# Reading a minibinder interface on a bacterial DUF6194 domain-containing protein

Target sequence: MNAKQLEQWILGNYQGVIVTDAYRERSFFYNPDGSLPKGIYFATIKESDGPNDKTSNLDREGIYRLSLGVEKKQYQKLFGEIPKRPAKGEIVELDFDFTTTGMLMPHPIYAWLGWVCINNPDSENLDFLKHLFDISYQNVLVKFAKKK

Starting minibinder, 91 residues: GLEERAEAMSAKVTNWEQALEFVDLVIDLVRETGNYASDSESASASASDDDSVNEEDIHYLIMKFHNDALDSASLRELRALRRRVIRKIRQ

Structure prediction before any mutation:
């Protein structure tokens, strides 16, 4: 599954989602009626390394990282203890190979915020990803209702 | 309010002038709420040893904003970021 196909899969499964480009990432916000200036940010696709974000080696041909905010409770169910915030330009102190594809992992920079990632998910990942996205989307619906 | 303006600006940042506007709104917001780290709890502001800034430094602040984590940044850290952005504009 390439990045464009993954974007279409997200948009096909979740109503009210707006996609935009910023900071070398294609970012997904929930804003179904435009009532918020941008919406609730919950997922992003990054297709290349950035100055502060090189650990996943996204500059390999056809490699991208899907990142998803799952909140701290769901993160703890998946990976245990929330890691400490890394210093600028560093990554979380966890024993993962962040270049691995098809494997759900803590986000190398933002795991301390309850974010997880997967490089190039395949068809075997989609059922599990849909489960995680469904949980995150419910959390986003709740956040949106509180801001209205 | 300041929070709504910061959210709107976070979505619009495409150049360094807009980045400055966003940083200013965040500084004002954390001062109004009192929600910021002490200088001892954040990275030392070292304006003389690193005057560079890139797009991802702004994205990092945006991530903090959207994840309710602005209390992890000190005013010193935010003001140092502001100075680096101004320097970038003036180049």
């Amino acid at each position: 599954m390439n990045a464009k196909q993954l974007e279409q899969w997200i948009l096909g499964n979740y109503q009210g989602v707006i996609v935009t480009d910023a900071y070398r990432e294609r970012s997904f916000f929930y804003n179904p009626d435009g009532s918020l200036p941008k919406g609730i940010y919950f997922a992003t696709i990054k297709e290349s390394d950035g100055p502060n974000d090189k650990t996943s080696n996204l500059d390999r041909e056809g490699i991208y990282r899907l990142s998803l905010g799952v909140e701290k409770k769901q993160y703890q169910k998946l990976f245990g203890e929330i890691p400490k915030r890394p210093a600028k330009g560093e990554i979380v102190e966890l024993d993962f190979d962040f270049t691995t594809t098809g494997m759900l992992m803590p986000h190398p920079i933002y795991a301390w915020l309850g974010w997880v990632c997967i490089n190039n998910p395949d068809s075997e990942n989609l059922d599990f990803l849909k489960h995680l996205f469904d949980i995150s989307y419910q959390n986003v619906l709740v956040k949106f209702a509180k801001k209205k | 309010g300041l929070e709504e303006r910061a959210e709107a600006m976070s979505a619009k940042v495409t150049n360094w002038e807009q980045a400055l506007e966003f940083v200013d709104l965040v500084i004002d917001l954390v001062r109004e709420t009192g929600n910021y780290a002490s200088d001892s709890e954040s990275a030392s502001a070292s304006a003389s040893d690193d005057d560079s800034v890139n797009e991802e430094d702004i994205h990092y602040l945006i991530m903090k904003f959207h994840n309710d984590a602005l209390d992890s940044a000190s005013l010193r850290e935010l003001r140092a970021l502001r100075r680096r952005v101004i320097r970038k504009i003036r180049q």

The site on the target combined aromatic residues (Tyr23, Tyr41, Tyr110, Trp112 and Trp115), a loop running from Gly50 to Asp53, and several positive side chains, including Lys38, Lys46, Arg85 and Lys88. The binder met it mainly through helix 3, helped by helix 1 and nearby loops.

All structures and binding changes here were computed by a prediction model, not measured. Each variant was compared with the baseline, the best design up to that point.

## 1. E55L/D57E

In the E55L/D57E variant, the binder's predicted hold on the target was far weaker. In the baseline, binder Glu55 lay against target Tyr23, while Asp57 hydrogen-bonded to target Asn52 and formed a salt bridge with Lys88. The variant could not be placed reliably, so the effects of removing one acid and lengthening the other remained unresolved.

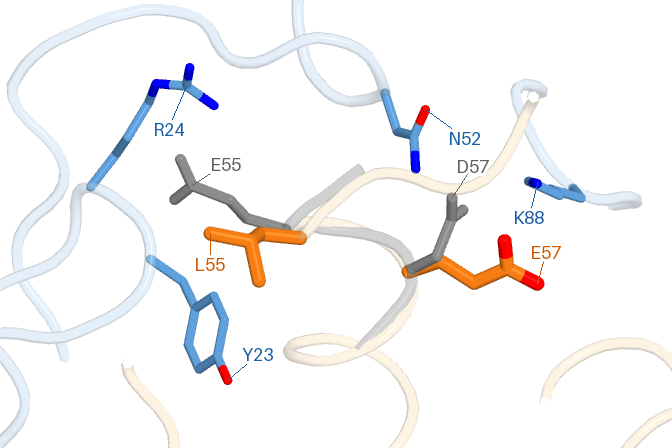
E55L/D57E laid onto the baseline pose, with old side chains in gray, new ones in orange, and target Tyr23, Arg24, Asn52 and Lys88 in blue. The close-ups each come from a single predicted structure, whose polar contacts are dashed; the text goes by what most predictions agree on, which may be fewer bonds.

## 2. E56H/M63L

With E56H/M63L included, the binder was expected to fall far short of the baseline. Binder Glu56 had paired with target Lys46 and hydrogen-bonded to the backbone of Asn52 and Asp53, while binder Met63 nestled among target Tyr41, Tyr110 and Trp115. No dependable complex emerged. Histidine lacks the negative charge and leucine is less flexible than methionine, so either could have been responsible.

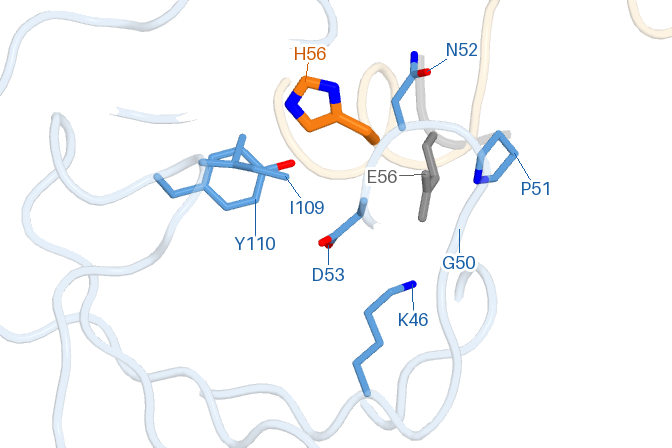
E56H with target Lys46, Gly50 to Asp53, Ile109 and Tyr110.

## 3. E56S/M63D

Our model estimated that E56S/M63D greatly diminished binding, and it found no convincing placement. Serine was probably too short to replace binder Glu56 at the target loop, and aspartate put a charge where Met63 had met aromatic rings. Their separate costs were unknown.

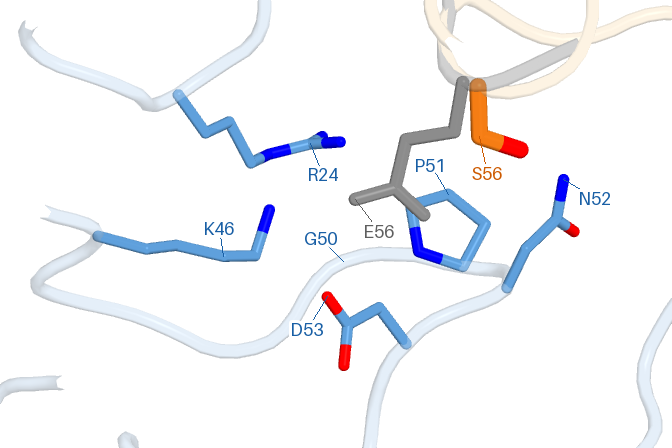
E56S laid onto the baseline pose, with target Arg24, Lys46 and Gly50 to Asp53.

## 4. N54D/D57E

According to the prediction, N54D/D57E made the binder far worse at holding the target. Binder Asn54 and Asp57 had both hydrogen-bonded to target Asn52, and Asn54 also touched target Pro51. The variant's position was uncertain, but altered charge or reach may have upset this shared arrangement. The starting design remained the baseline.

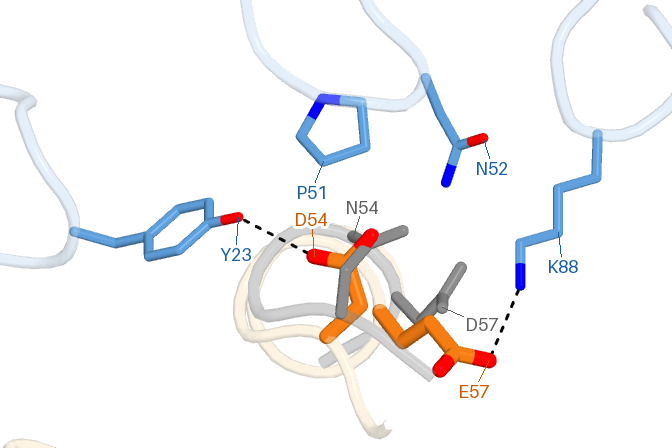
N54D/D57E with target Tyr23, Pro51, Asn52 and Lys88.

## 5. H66D

In the H66D variant, the modelled hold on the target was far stronger. Binder His66 had rested against target Tyr41, and Asp66 kept that contact while adding a salt bridge to target Lys38. Binder Glu7 and Ser10 also gained hydrogen bonds to that lysine, though Ile58 left target Tyr23. The new charge plausibly helped gather helices 1 and 3 around one target residue. H66D was carried forward.

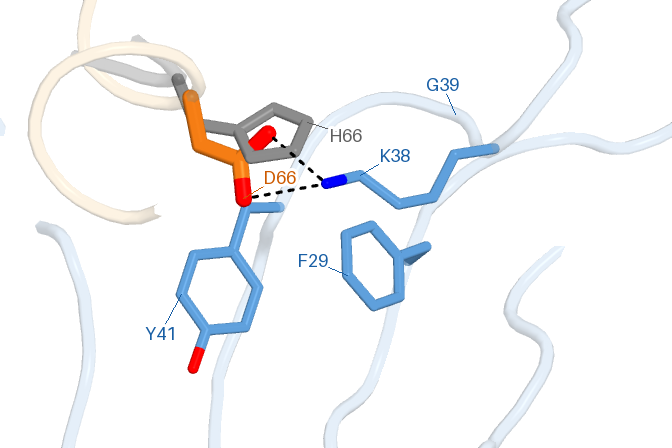
H66D with target Phe29, Lys38, Gly39 and Tyr41.

## 6. H59I

With H59I included, the binder was predicted to underperform the baseline by a wide margin. Histidine and isoleucine both touched target Tyr23, but the binder shifted and its Asn67 stopped packing against target Trp115. A branched side chain may have fitted less well than a flat ring, disturbing contacts farther along the helix.

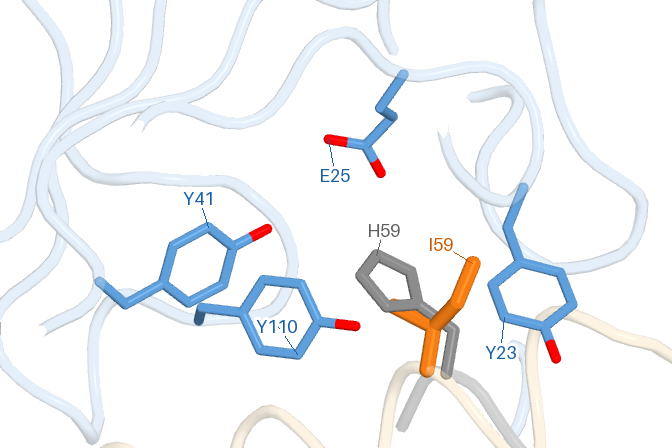
H59I with target Tyr23, Glu25, Tyr41 and Tyr110.

## 7. N54S/D66H

Our model estimated that N54S/D66H sharply reduced binding, leaving no trustworthy arrangement. D66H removed the acid paired with target Lys38, and N54S shortened the side chain that met target Pro51 and Asn52. The starting design had docked with His66, which suggested that losing Asn54 also mattered.

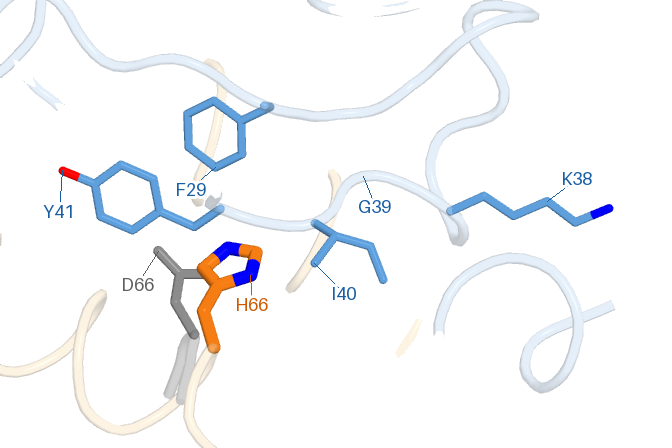
D66H with target Phe29, Lys38 and Tyr41.

## 8. E7D/Y60D

According to the prediction, E7D/Y60D made the binder better at holding the target. Binder Tyr60 had leaned on target Tyr110. Asp60 kept that contact, added a hydrogen bond to it and formed a salt bridge with target Arg85. Binder Asp7 still touched target Pro37 but lost Glu7's hydrogen bonds to the backbone of Lys38 and Gly39. The new charge pair was one possible explanation, but other contacts changed too and neither substitution was isolated here. Both were carried forward.

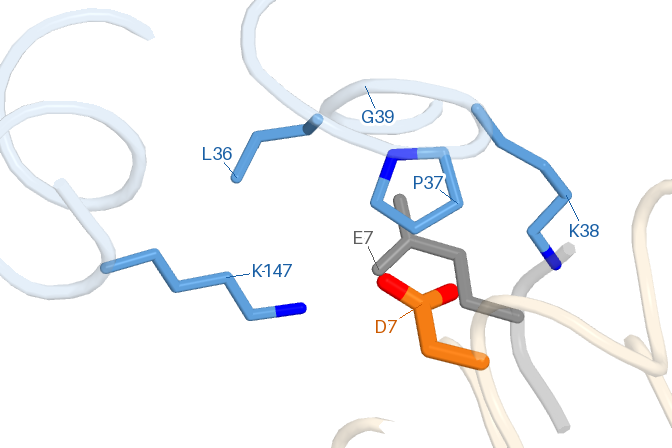
E7D with target Pro37, Lys38, Gly39 and Lys147.

## 9. D7I/N67L

In the D7I/N67L variant, the computed hold was much weaker. Binder Asp7 had touched target Pro37, while Asn67 met target Leu113 and hydrogen-bonded to Trp115. Both polar side chains became hydrophobic, but without a reliable structure the loss could not be traced to either.

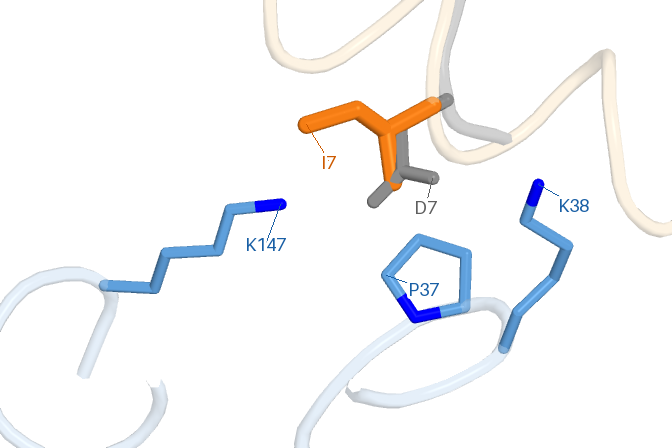
D7I laid onto the baseline pose, with target Pro37, Lys38 and Lys147.

## 10. S44A/K64M

With S44A/K64M included, the binder was expected to outbind the baseline. Binder Lys64 had lain against target Trp112 and Arg85, bringing two positive charges close together. Methionine kept both contacts without the charge, and binder Ser72 regained a backbone hydrogen bond to target Arg85. Binder position 44 had no lasting target contact before or after, so relief of repulsion seemed the likelier cause, though K64M was not tested alone. Both substitutions joined the baseline.

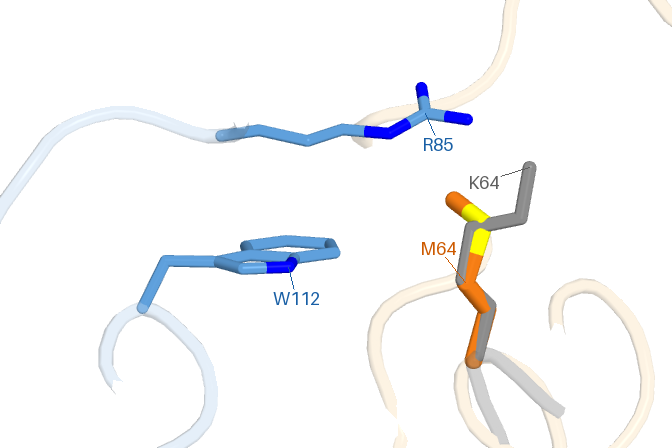
K64M with target Arg85 and Trp112.

## 11. S52W/N67I

Our model estimated that S52W/N67I greatly diminished binding. Binder position 52 kept its backbone hydrogen bond to target Lys88. Binder Ile67 still touched target Leu113 but lacked asparagine's hydrogen bond to Trp115. Losing that bond with nothing in return may have hurt, although the bulky tryptophan could also have contributed.

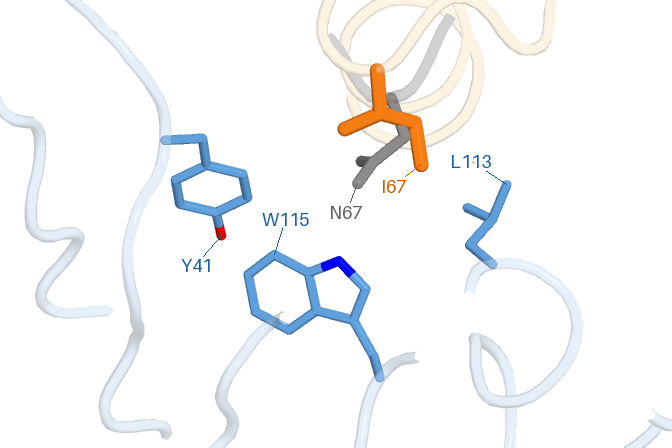
N67I with target Tyr41, Leu113 and Trp115.

## 12. A45Y

According to the prediction, A45Y made the binder neither clearly better nor worse at holding the target. Binder Ala45 had no persistent partner, whereas tyrosine reached target Arg85, Ala87 and Lys88. The cost of ordering a binder loop may have offset the added packing. The baseline kept alanine.

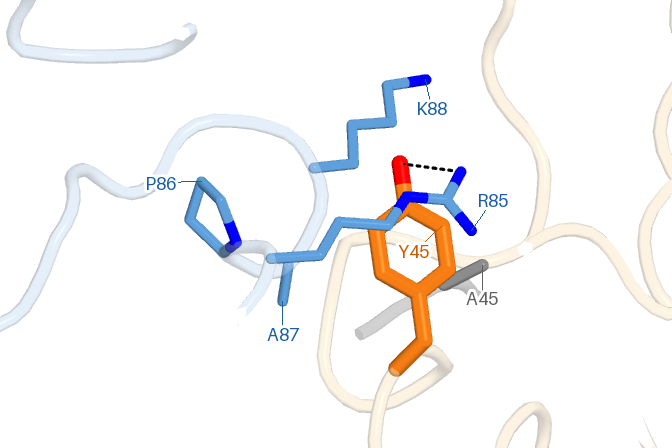
A45Y with target Arg85, Pro86, Ala87 and Lys88.

## 13. S42T/E55H

In the S42T/E55H variant, the predicted hold was essentially unchanged. Binder Ser42 had only grazed target Arg85, and threonine made no stable contact. Binder His55 gave up glutamate's packing with target Tyr23 and salt bridge with Arg24. Those contacts were perhaps dispensable, or balanced by gains such as a salt bridge from binder Asp7 to target Lys38. Neither substitution was kept.

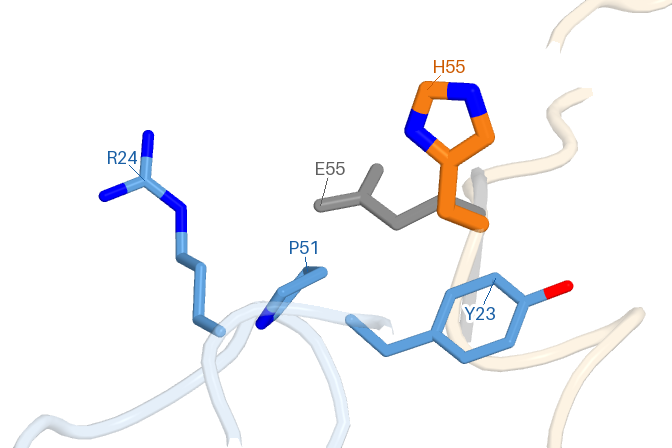
E55H with target Tyr23, Arg24 and Pro51.

## 14. V53Y

With V53Y included, the binder was expected to underperform the baseline. Valine and tyrosine both merely brushed target Lys88, so local contacts did not explain the decline. Salt bridges from binder Glu55 to target Arg24 and from binder Asp60 to target Arg85 disappeared, suggesting an indirect effect of the larger loop residue on helix 3.

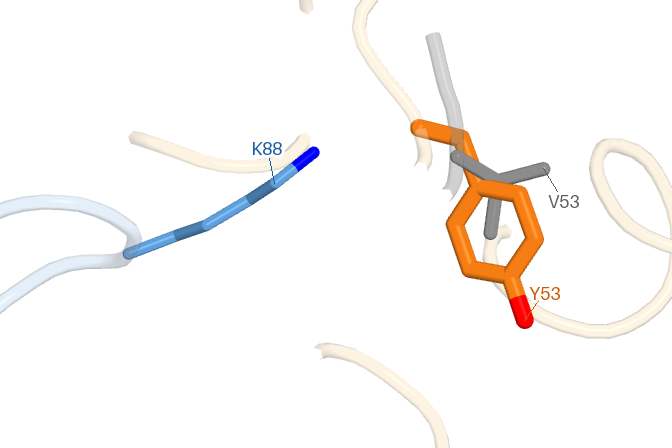
V53Y with target Lys88.

## 15. S10D/A69W

Our model estimated that S10D/A69W weakened binding severely. Binder Asp10 replaced serine's hydrogen bond to target Lys38 with a salt bridge. Binder Trp69 kept alanine's contact with target Trp112 and also reached Lys72 and Leu113. Although binder Ala8 lost contact with target Pro37, the mostly richer contacts did not account for so large a drop.

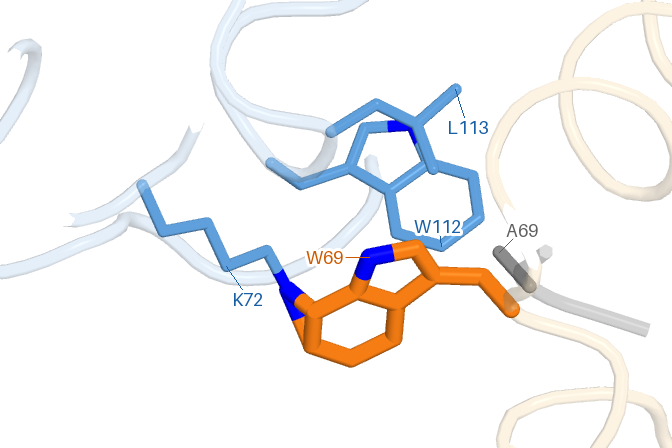
A69W with target Lys72, Trp112 and Leu113.

## 16. S10W/N54L

According to the prediction, S10W/N54L made the binder far worse at holding the target. Binder Trp10 traded a hydrogen bond to target Lys38 for packing against Phe29 and Lys38. Binder Leu54 abandoned target Pro51 and Asn52, and binder Ser52 lost its backbone bond to target Lys88. Hydrophobic bulk apparently could not replace these polar links, though each substitution's share was unclear.

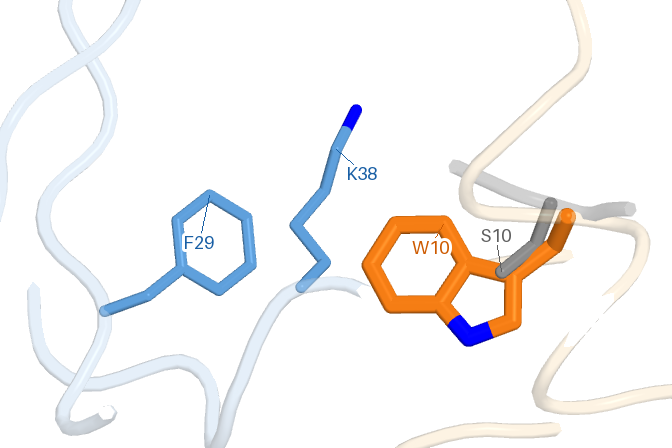
S10W with target Phe29 and Lys38.

## 17. D60Y

In the D60Y variant, the modelled hold was about the same. Binder Asp60 had paired with target Arg85 and hydrogen-bonded to Tyr110. The restored tyrosine instead hydrogen-bonded to target Arg85 and Trp112 and lay against Ile109, Tyr110 and Trp112. The two chemistries appeared comparable here, a caution against crediting variant 8 to Y60D alone. Asp60 stayed.

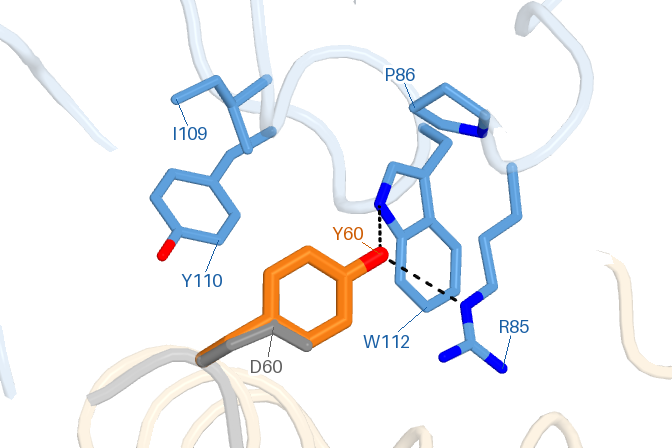
D60Y with target Arg85, Ile109, Tyr110 and Trp112.

## 18. R31K/N67F

With R31K/N67F included, the binder was predicted to track the baseline closely. Binder position 31 had no regular target contact in either form. Binder Phe67 lost the hydrogen bond to target Trp115 but packed against that ring and Tyr41, as well as Leu113. Aromatic packing may have supplied compensation that isoleucine had not. Neither substitution was kept.

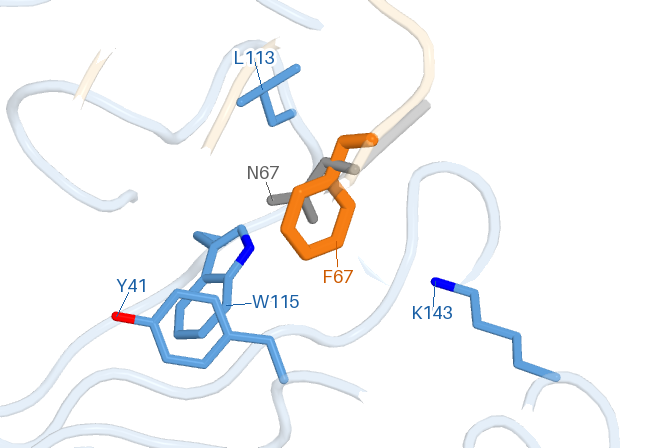
N67F with target Tyr41, Leu113, Trp115 and Lys143.

## The best design and what the target wanted

The best design carried E7D/S44A/Y60D/K64M/H66D. It had a confidently modelled interface and was predicted to bind far better than the start.

Final sequence: GLEERADAMSAKVTNWEQALEFVDLVIDLVRETGNYASDSESAAASASDDDSVNEEDIHDLIMMFDNDALDSASLRELRALRRRVIRKIRQ

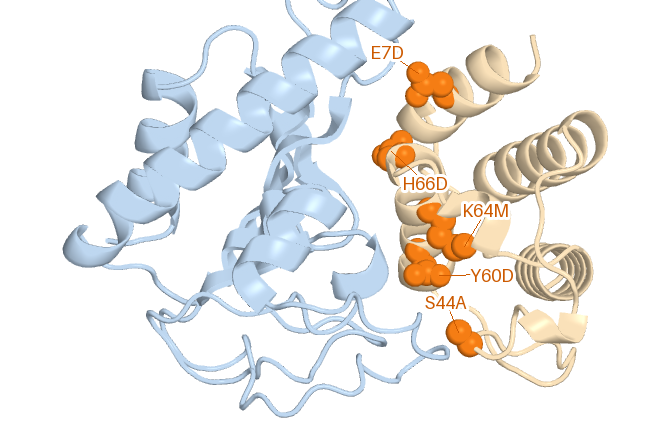
The whole final complex, with the target in pale blue, the binder in pale orange and side chains that differ from the start as orange spheres.

The predictions favored a helix 3 that offered acids to the target's positive residues. The clearest case was binder Asp66 facing target Lys38. Binder Glu56 and Asp57 likewise met target Lys46 and Lys88 and, with binder Asn54, held the target loop at Asn52, although these three were only changed in paired substitutions. Near target Arg85, the favored binder had neutral Met64, with either aspartate or tyrosine at position 60.

Against the target's aromatic surface, the predictions favored keeping binder His59 at target Tyr23 and flexible Met63 among target Tyr41, Tyr110 and Trp115. Binder position 67 accepted asparagine or phenylalanine, both of which engaged target Trp115. At the edges, the preferred binder kept the modest side chains Ser10, Ser52, Val53 and Ala69.

The predictions argued directly against isoleucine at binder position 59 and tyrosine at 53. More tentatively, they argued against a positive charge at 64, a longer acid at 57, leucine or isoleucine at 67, replacing Asn54, Glu56 or Met63, and adding tryptophan at the rim merely to gain contacts.